# A nanobody on the helical face of ClpS

The binder covered a largely helical surface of ClpS, the ATP-dependent Clp protease adapter protein from Nitrospirota, where nonpolar side chains lay among charged residues and histidines.

Target sequence: MTPLLLPDTRIESREDSQIEQIPLYKIIFLNDDVTTMDFVVKILILVFKREKMTAVRLMLDVHHNGSAVVDVMPLEQAEFRQQQTHSMARKAGYPLRCIIEPA

Starting nanobody: QVQLVETGGGLVQPGGSLRLSCTASGFTGRLYLSTWYRQAPGKQRELVAVIMGEEGDTNYTDSVRGRFTISRDNTKNMVYLQMNSLKPEDTAVYYCNVNATKSWGQGTQVTVSS

This is the structural model for those sequences.
């Protein structure tokens, strides 16, 4: 009978994966009747680094469905991109909004 | 209210070509954004091609780039999709849209089969 008092050589820290400990958040664009489609595409490319066809598809999803998830990232990064989006929109005179929700 | 009528679909052999047309009416202004989508049985509708802006900037999904060409005629409020080198995977109902309207036409069936 092997004593249970022997040291367990198995490393138990593996379950503390950084992926499982880092919560991710959805960034959701909301449709409005003022912000132009060109501007939404521009923001998706410049702020969220989306390829042009993907940016057009996401913009159309926002328009047709009222909202769409445009990216997923850790909270602090999501807050930074949200602030960039709102700042650029307000400087251009648009009410564009995006919100952040847990993924 | 916006009305969209797609035509030009049909049955074609692999490697063949079709030209789809879309007539848009019942809206004010010009076609500044025109799109083609497709929907295969059991799949979600997907964006295929876009022509956007005054300069007519075009873009395509990767699976059709180099084979499909979107174009428009703003004097007739028409949108076109030239489809060359057709593959069985292109089989779908094709829908146009203009200016991101919430109205949809009935679509036109494209079937690529030997």
């Amino acid at each position: 009978m092997t004593p249970l008092l022997l040291p367990d050589t198995r490393i138990e820290s593996r379950e503390d994966s950084q992926i499982e400990q880092i919560p991710l958040y959805k960034i959701i664009f909301l449709n409005d009747d003022v912000t132009t489609m060109d501007f939404v595409v521009k923001i998706l490319i410049l702020v969220f680094k989306r390829e042009k066809m993907t940016a057009v598809r996401l913009m159309l999803d926002v328009h047709h469905n009222g909202s769409a998830v445009v990216d997923v990232m850790p909270l602090e990064q999501a807050e930074f991109r949200q602030q960039q989006t709102h700042s650029m929109a307000r400087k251009a005179g648009y009410p564009l909004r995006c919100i952040i929700e847990p993924a | 209210q916006v009305q969209l009528v797609e035509t030009g679909g049909g049955l074609v052999q692999p490697g063949g070509s079709l030209r789809l047309s879309c007539t848009a009416s019942g809206f004010t202004g010009r076609l500044y954004l025109s799109t083609w989508y497709r929907q295969a049985p059991g799949k979600q509708r997907e964006l295929v091609a876009v022509i956007m802006g005054e300069e007519g900037d075009t873009n395509y999904t990767d699976s059709v780039r180099g084979r499909f060409t979107i174009s428009r005629d703003n004097t007739k409020n028409m949108v076109y999709l030239q489809m060359n080198s057709l593959k069985p995977e292109d089989t779908a109902v094709y829908y146009c849209n203009v200016n991101a309207t919430k109205s949809w036409g009935q679509g036109t069936q494209v079937t690529v089969s030997s």

Both chains are numbered sequentially, without an antibody numbering scheme. Every structure and outcome here came from computation, and none from an assay. Each round applied its swaps to the best nanobody so far, the working design, and was judged against it.

## The surface from Met37 to Lys52 on the target

In the first round, once T35F, D57E and A100S were in the sequence, predicted affinity was far lower. Thr35 had grazed target Leu60, Asp57 had formed a salt bridge with target Lys52, and Ala100 had rested on target Met37 and His63, with a backbone hydrogen bond to the latter. The variant could not be placed reliably, leaving the cause unresolved.

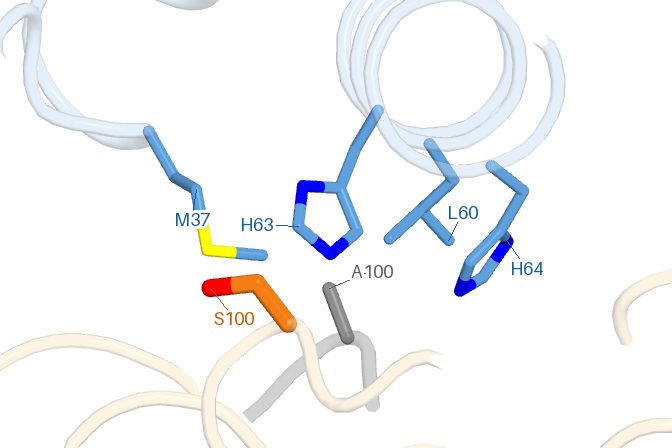
A100S near target Met37, Leu60, His63 and His64, with the old side chain gray, the new one orange and target residues blue. The close-ups each come from a single predicted structure, whose polar contacts are dashed; the text counts only contacts that most of the models share.

For this binder, Y32F with D57Y was predicted to hinder binding severely. Tyr32 in CDR1 had lain against target Met37. The swaps removed its hydroxyl and the charge that paired with target Lys52, but with no trustworthy complex, neither could be singled out.

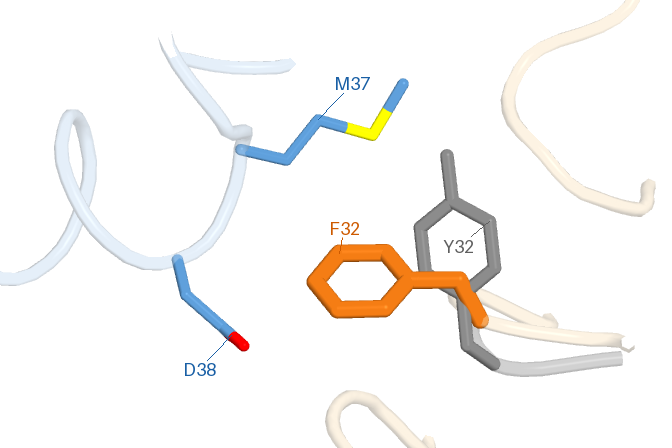
Y32F beside target Met37 and Asp38.

The D57R, N99I and T101Y variant was modelled as a much weaker binder. Asn99 and Thr101 in CDR3 had only brushed target Met37 and His64, respectively, and the variant's placement was uncertain. Arginine facing target Lys52 may have turned attraction into repulsion.

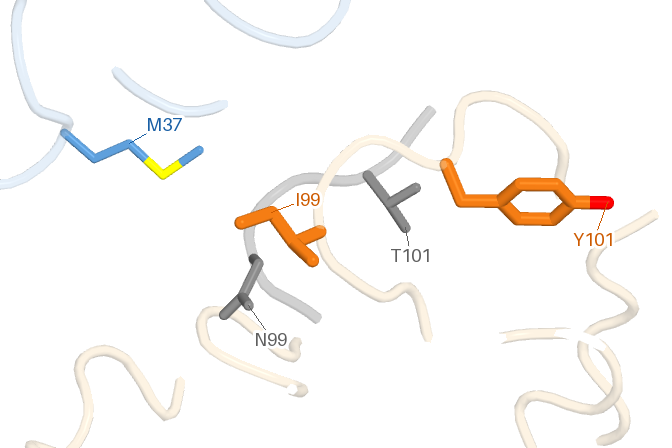
N99I and T101Y near target Met37.

For predicted binding, Y32L, L33R and N59T together were very harmful. Tyr32 had met target Met37, Asn59 had met target Lys52, and Leu33 had sat loosely by target Met37, Met59 and Leu60. No dependable model emerged, although arginine would plausibly suit such nonpolar neighbours poorly.

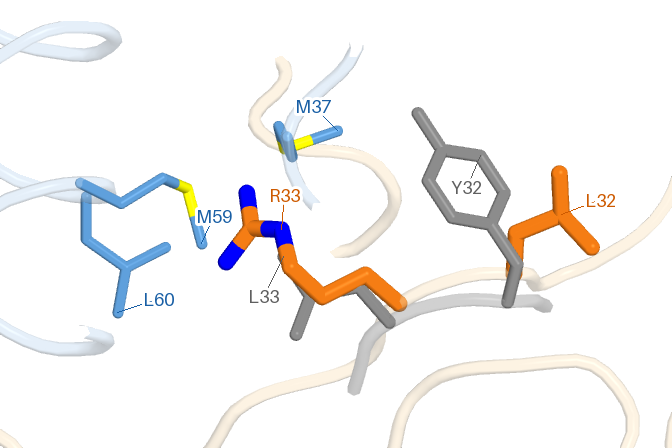
L33R and Y32L by target Met37, Met59 and Leu60.

Predicted affinity after R30S and T101G stood about level with that of the working design. Position 30 made no lasting contact in either form, while Gly101 replaced a glancing touch on target His64 with a backbone hydrogen bond. The starting sequence was retained.

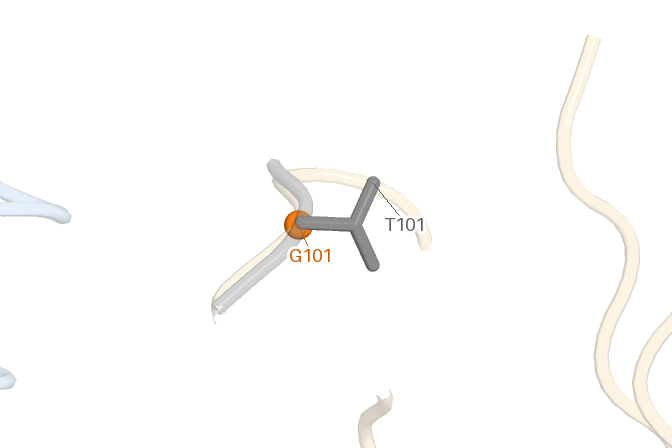
T101G, with no target residue close enough to be drawn.

## CDR1 and its neighbours over the target helices

Once L33I was in the sequence, predicted affinity was far higher. Where leucine had skimmed target Met37, Met59 and Leu60, isoleucine settled against Met37 and Leu60. The two are isomers, so the gain probably reflected shape, with isoleucine branching closer to the backbone. It came despite Ala100 losing its contact with target Met37 and its hydrogen bond to target His63. This variant became the working design.

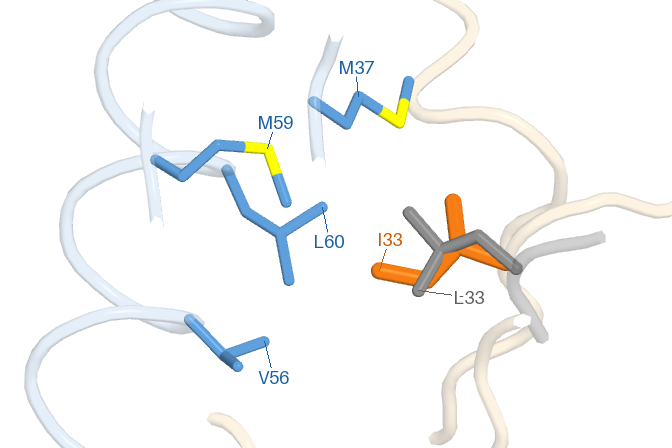
L33I among target Met37, Val56, Met59 and Leu60.

For this binder, V50N, N59P and N99S were expected to hinder binding greatly. Val50 had covered target Val56, Asn59 had by then moved against target Met53, and Asn99 had grazed target Met37. The variant found no reliable position. A polar amide on a nonpolar contact, or a proline distorting the strand, could have been responsible.

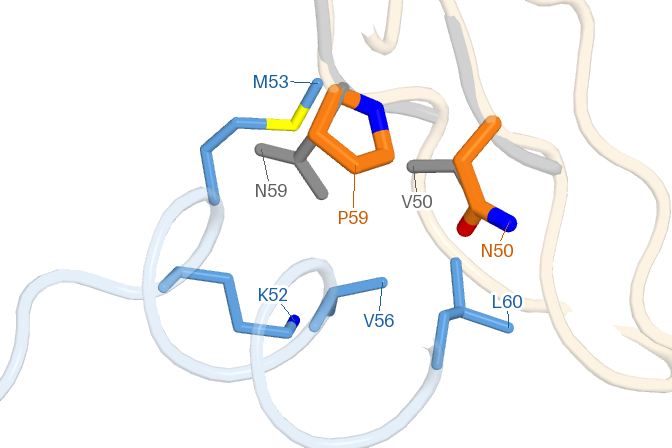
V50N and N59P, laid onto the earlier design's pose, with target Lys52, Met53, Val56 and Leu60.

The Y32R, D57Q and N99L variant was a weaker predicted binder. Tyr32 had combined contact on target Met37 with a hydrogen bond to target Asp38, whereas arginine hardly reached Asp38 despite their opposite charges. Gln57 lost an already faint contact with target Lys52, and Leu99 only brushed target His63. Losing the tyrosine seemed the likeliest cost.

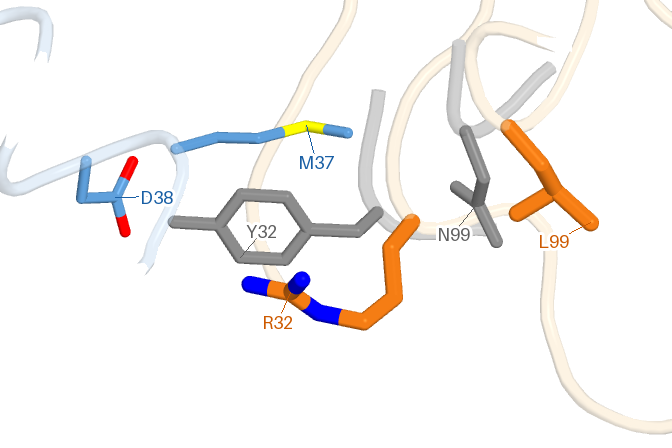
Y32R and N99L near target Met37 and Asp38.

For predicted binding, Y32F with I33S was harmful. Phe32 kept the contact with target Met37 but could not hydrogen-bond to target Asp38, and the small, polar Ser33 left target Leu60 and scarcely touched Met37. New contacts from Thr35 to target Leu60 and from Met52 to target Met59 evidently did not compensate.

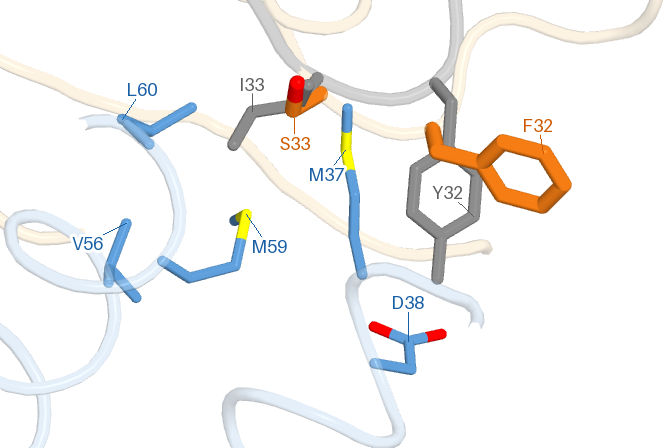
I33S and Y32F with target Met37, Asp38, Val56, Met59 and Leu60.

Predicted affinity after I33M and T101G stood far below that of the working design. Met33 still lay on target Met37 and Leu60, and Asn59 regained target Lys52, although Gly101 lost the backbone hydrogen bond that Thr101 had been making to target His64. The contacts did little to explain so large a drop. Since T101G had been tolerated earlier, suspicion fell on the flexible methionine.

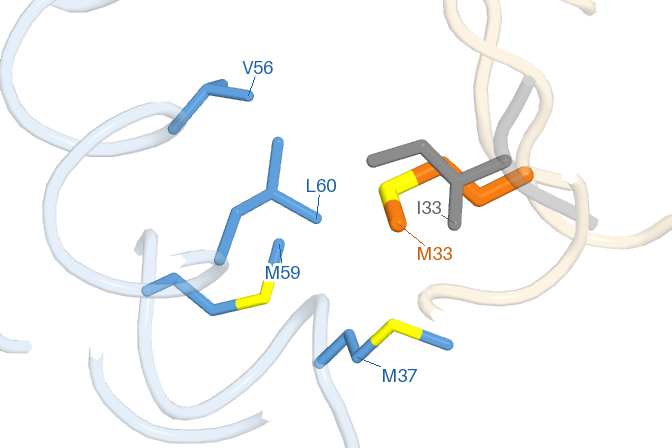
I33M facing target Met37, Val56, Met59 and Leu60.

Once I33L, S34A and E54D were in the sequence, predicted affinity was much lower. Leucine returned to its loose fit against target Met37, Met59 and Leu60, and Ala100 recovered its hydrogen bond to target His63. Positions 34 and 54 had no stable contacts before or after, so the loss probably came from undoing L33I.

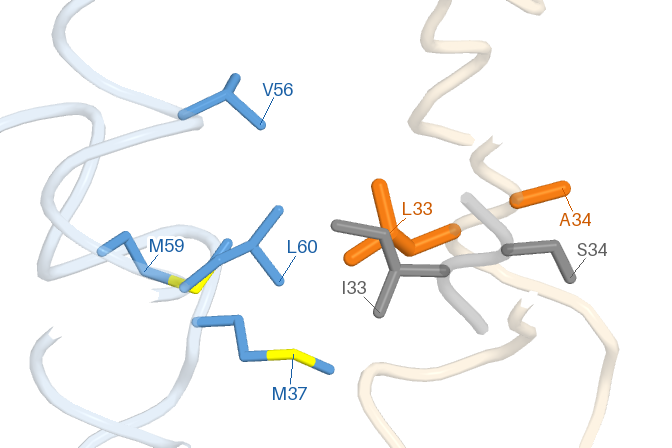
I33L and S34A near target Met37, Val56, Met59 and Leu60.

## The CDR2 edge and the adjoining nonpolar patch

For this binder, E54A was predicted to be roughly binding-neutral. Neither glutamate nor alanine engaged the target consistently, and the swap was not kept.

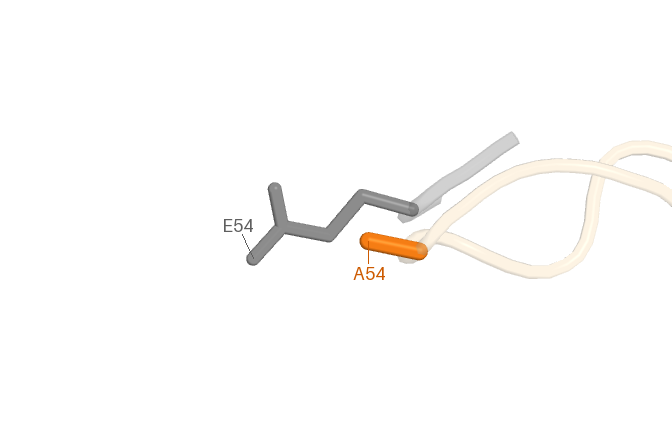
E54A, with no target residue within drawing range.

The G53P, E55N and N59I variant was modelled as a stronger binder, and became the working design. Positions 53 and 55 had made no lasting contact, but Pro53 now pressed on target Asp38 and Asn55 formed a backbone hydrogen bond to it. Ile59 added target Lys52 to the existing contact with target Met53. Leu47, Met52 and Glu54 gained target Val56, Val41 and Thr36, respectively, while Ile33 and Leu47 left target Leu60, and Trp104 left target His64. Proline may have stiffened the loop while asparagine removed a negative charge near Asp38, but no swap was tested alone.

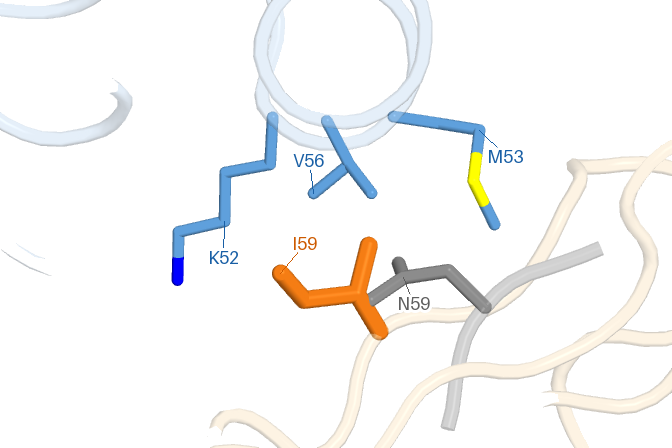
N59I beside target Lys52, Met53 and Val56.

For predicted binding, I33G was very harmful. Without a side chain, position 33 lost target Met37, while Leu47 left target Val56 and Val50 left target Met53. Thr35 and Leu47 reached target Leu60, and the binder's Tyr37 hydrogen-bonded to target His64, apparently without making up the loss. This single swap suggested that position 33 anchored the interface.

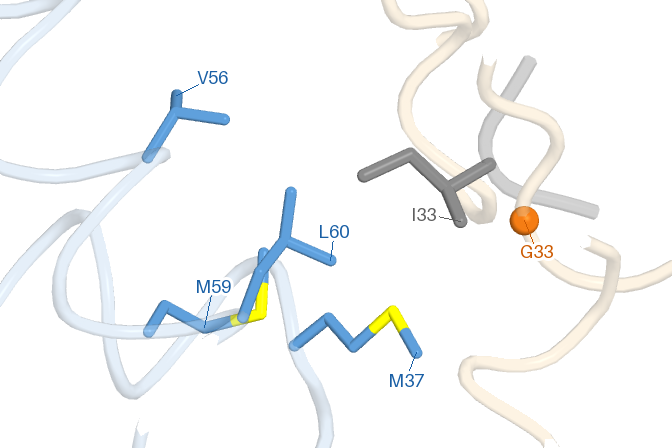
I33G opposite target Met37, Val56, Met59 and Leu60.

Predicted affinity after A100D stood roughly level with that of the working design, which remained unchanged. Aspartate gave up alanine's contact with target His63, Ile33 regained target Leu60, and Pro53 left target Asp38. The His63 contact thus appeared dispensable.

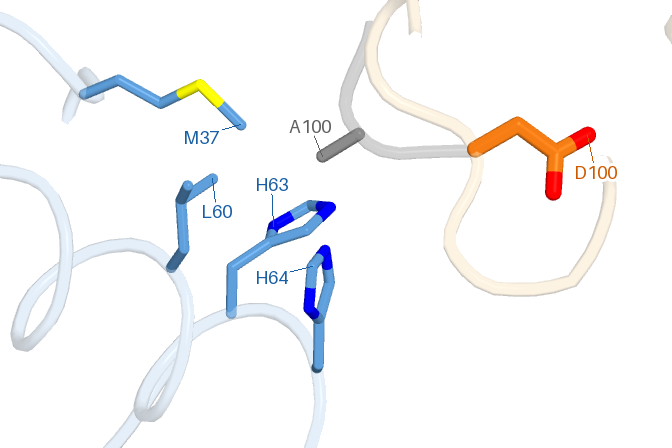
A100D near target Met37, Leu60, His63 and His64.

Once I33F and T35L were in the sequence, predicted affinity was higher, and both were carried forward. Isoleucine had contacted only target Met37, whereas Phe33 spanned target Met37, Met59 and Leu60. Leu35 lightly touched Leu60, where threonine had made no steady contact. Arg65 gained a salt bridge to target Glu51, although Met52 left target Met37 and Pro53 left target Asp38. Aromatic rings pair well with methionine, making Phe33 the likelier contributor, though its effect was not isolated.

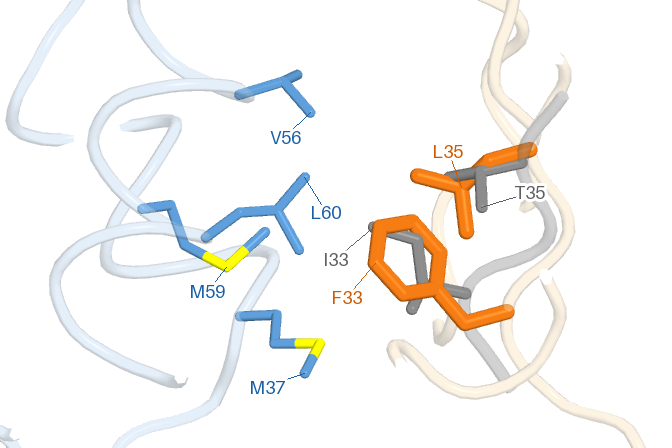
I33F and T35L with target Met37, Val56, Met59 and Leu60.

For this binder, L35V, M52S and A100I were predicted to hinder binding sharply. Leu35 had grazed target Leu60, Met52 had lain across target Asp38 and Val41, and the Ala100 backbone had hydrogen-bonded to target His64. No credible complex was obtained. Serine was probably too short to replace methionine, but the other swaps could also have mattered.

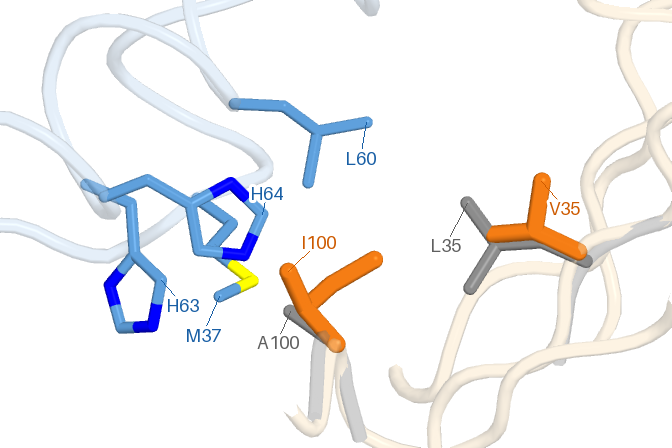
A100I and L35V, laid onto the earlier design's pose, with target Met37, Leu60, His63 and His64.

The P53G, N55V and I59N variant was a far weaker predicted binder. Pro53 had rested on target Met37, whereas glycine merely grazed target Asp38. Positions 54 and 55 both lost their backbone hydrogen bonds to Asp38, Glu54 left target Thr36, and Leu47 left target Val56, while Ala100 gained target His63. Asn59 kept both of isoleucine's partners, target Lys52 and Met53, which pointed tentatively to the loop's shape as the cause.

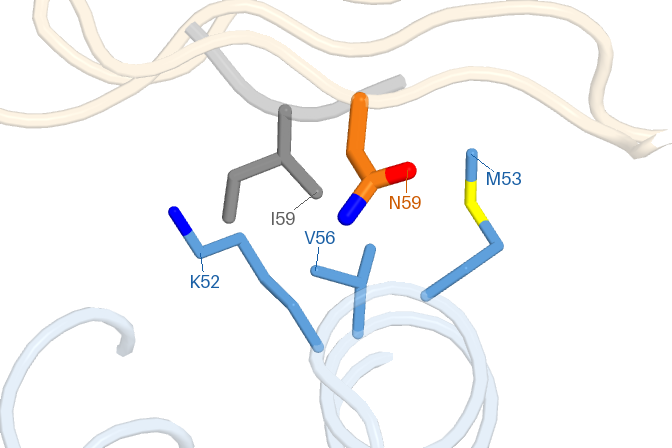
I59N beside target Lys52, Met53 and Val56.

## The interface as a whole

The best design carried L33F, T35L, G53P, E55N and N59I. Its modelled interface was confident, and its predicted binding far exceeded that of the start.

Final nanobody: QVQLVETGGGLVQPGGSLRLSCTASGFTGRLYFSLWYRQAPGKQRELVAVIMPENGDTIYTDSVRGRFTISRDNTKNMVYLQMNSLKPEDTAVYYCNVNATKSWGQGTQVTVSS

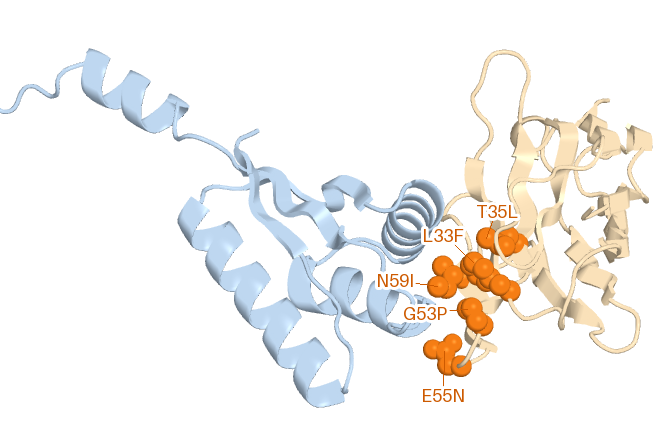
The final complex, with the target pale blue, the binder pale orange and side chains that differ from the start as orange spheres.

The predictions favored, above all, a well-fitting nonpolar side chain at binder position 33, against target Met37, Met59 and Leu60. Isoleucine served well, as did phenylalanine alongside Leu35, whereas variants with leucine, methionine, serine, glycine or arginine fared poorly. Nonpolar Leu47, Val50, Met52 and Ile59 extended the coverage over target Val41, Lys52, Met53, Val56 and Arg57.

Around that core, the predictions favored a CDR2 loop with Pro53 and Asn55, making backbone hydrogen bonds to target Asp38. Arg65 paired with target Glu51, and Ala100 and Lys102 met target His64. Positions 30, 54, 100 and 101 each tolerated some change. The swaps to avoid were small or polar residues in the nonpolar core and, less certainly because they never came alone, replacements of Tyr32 or Asp57.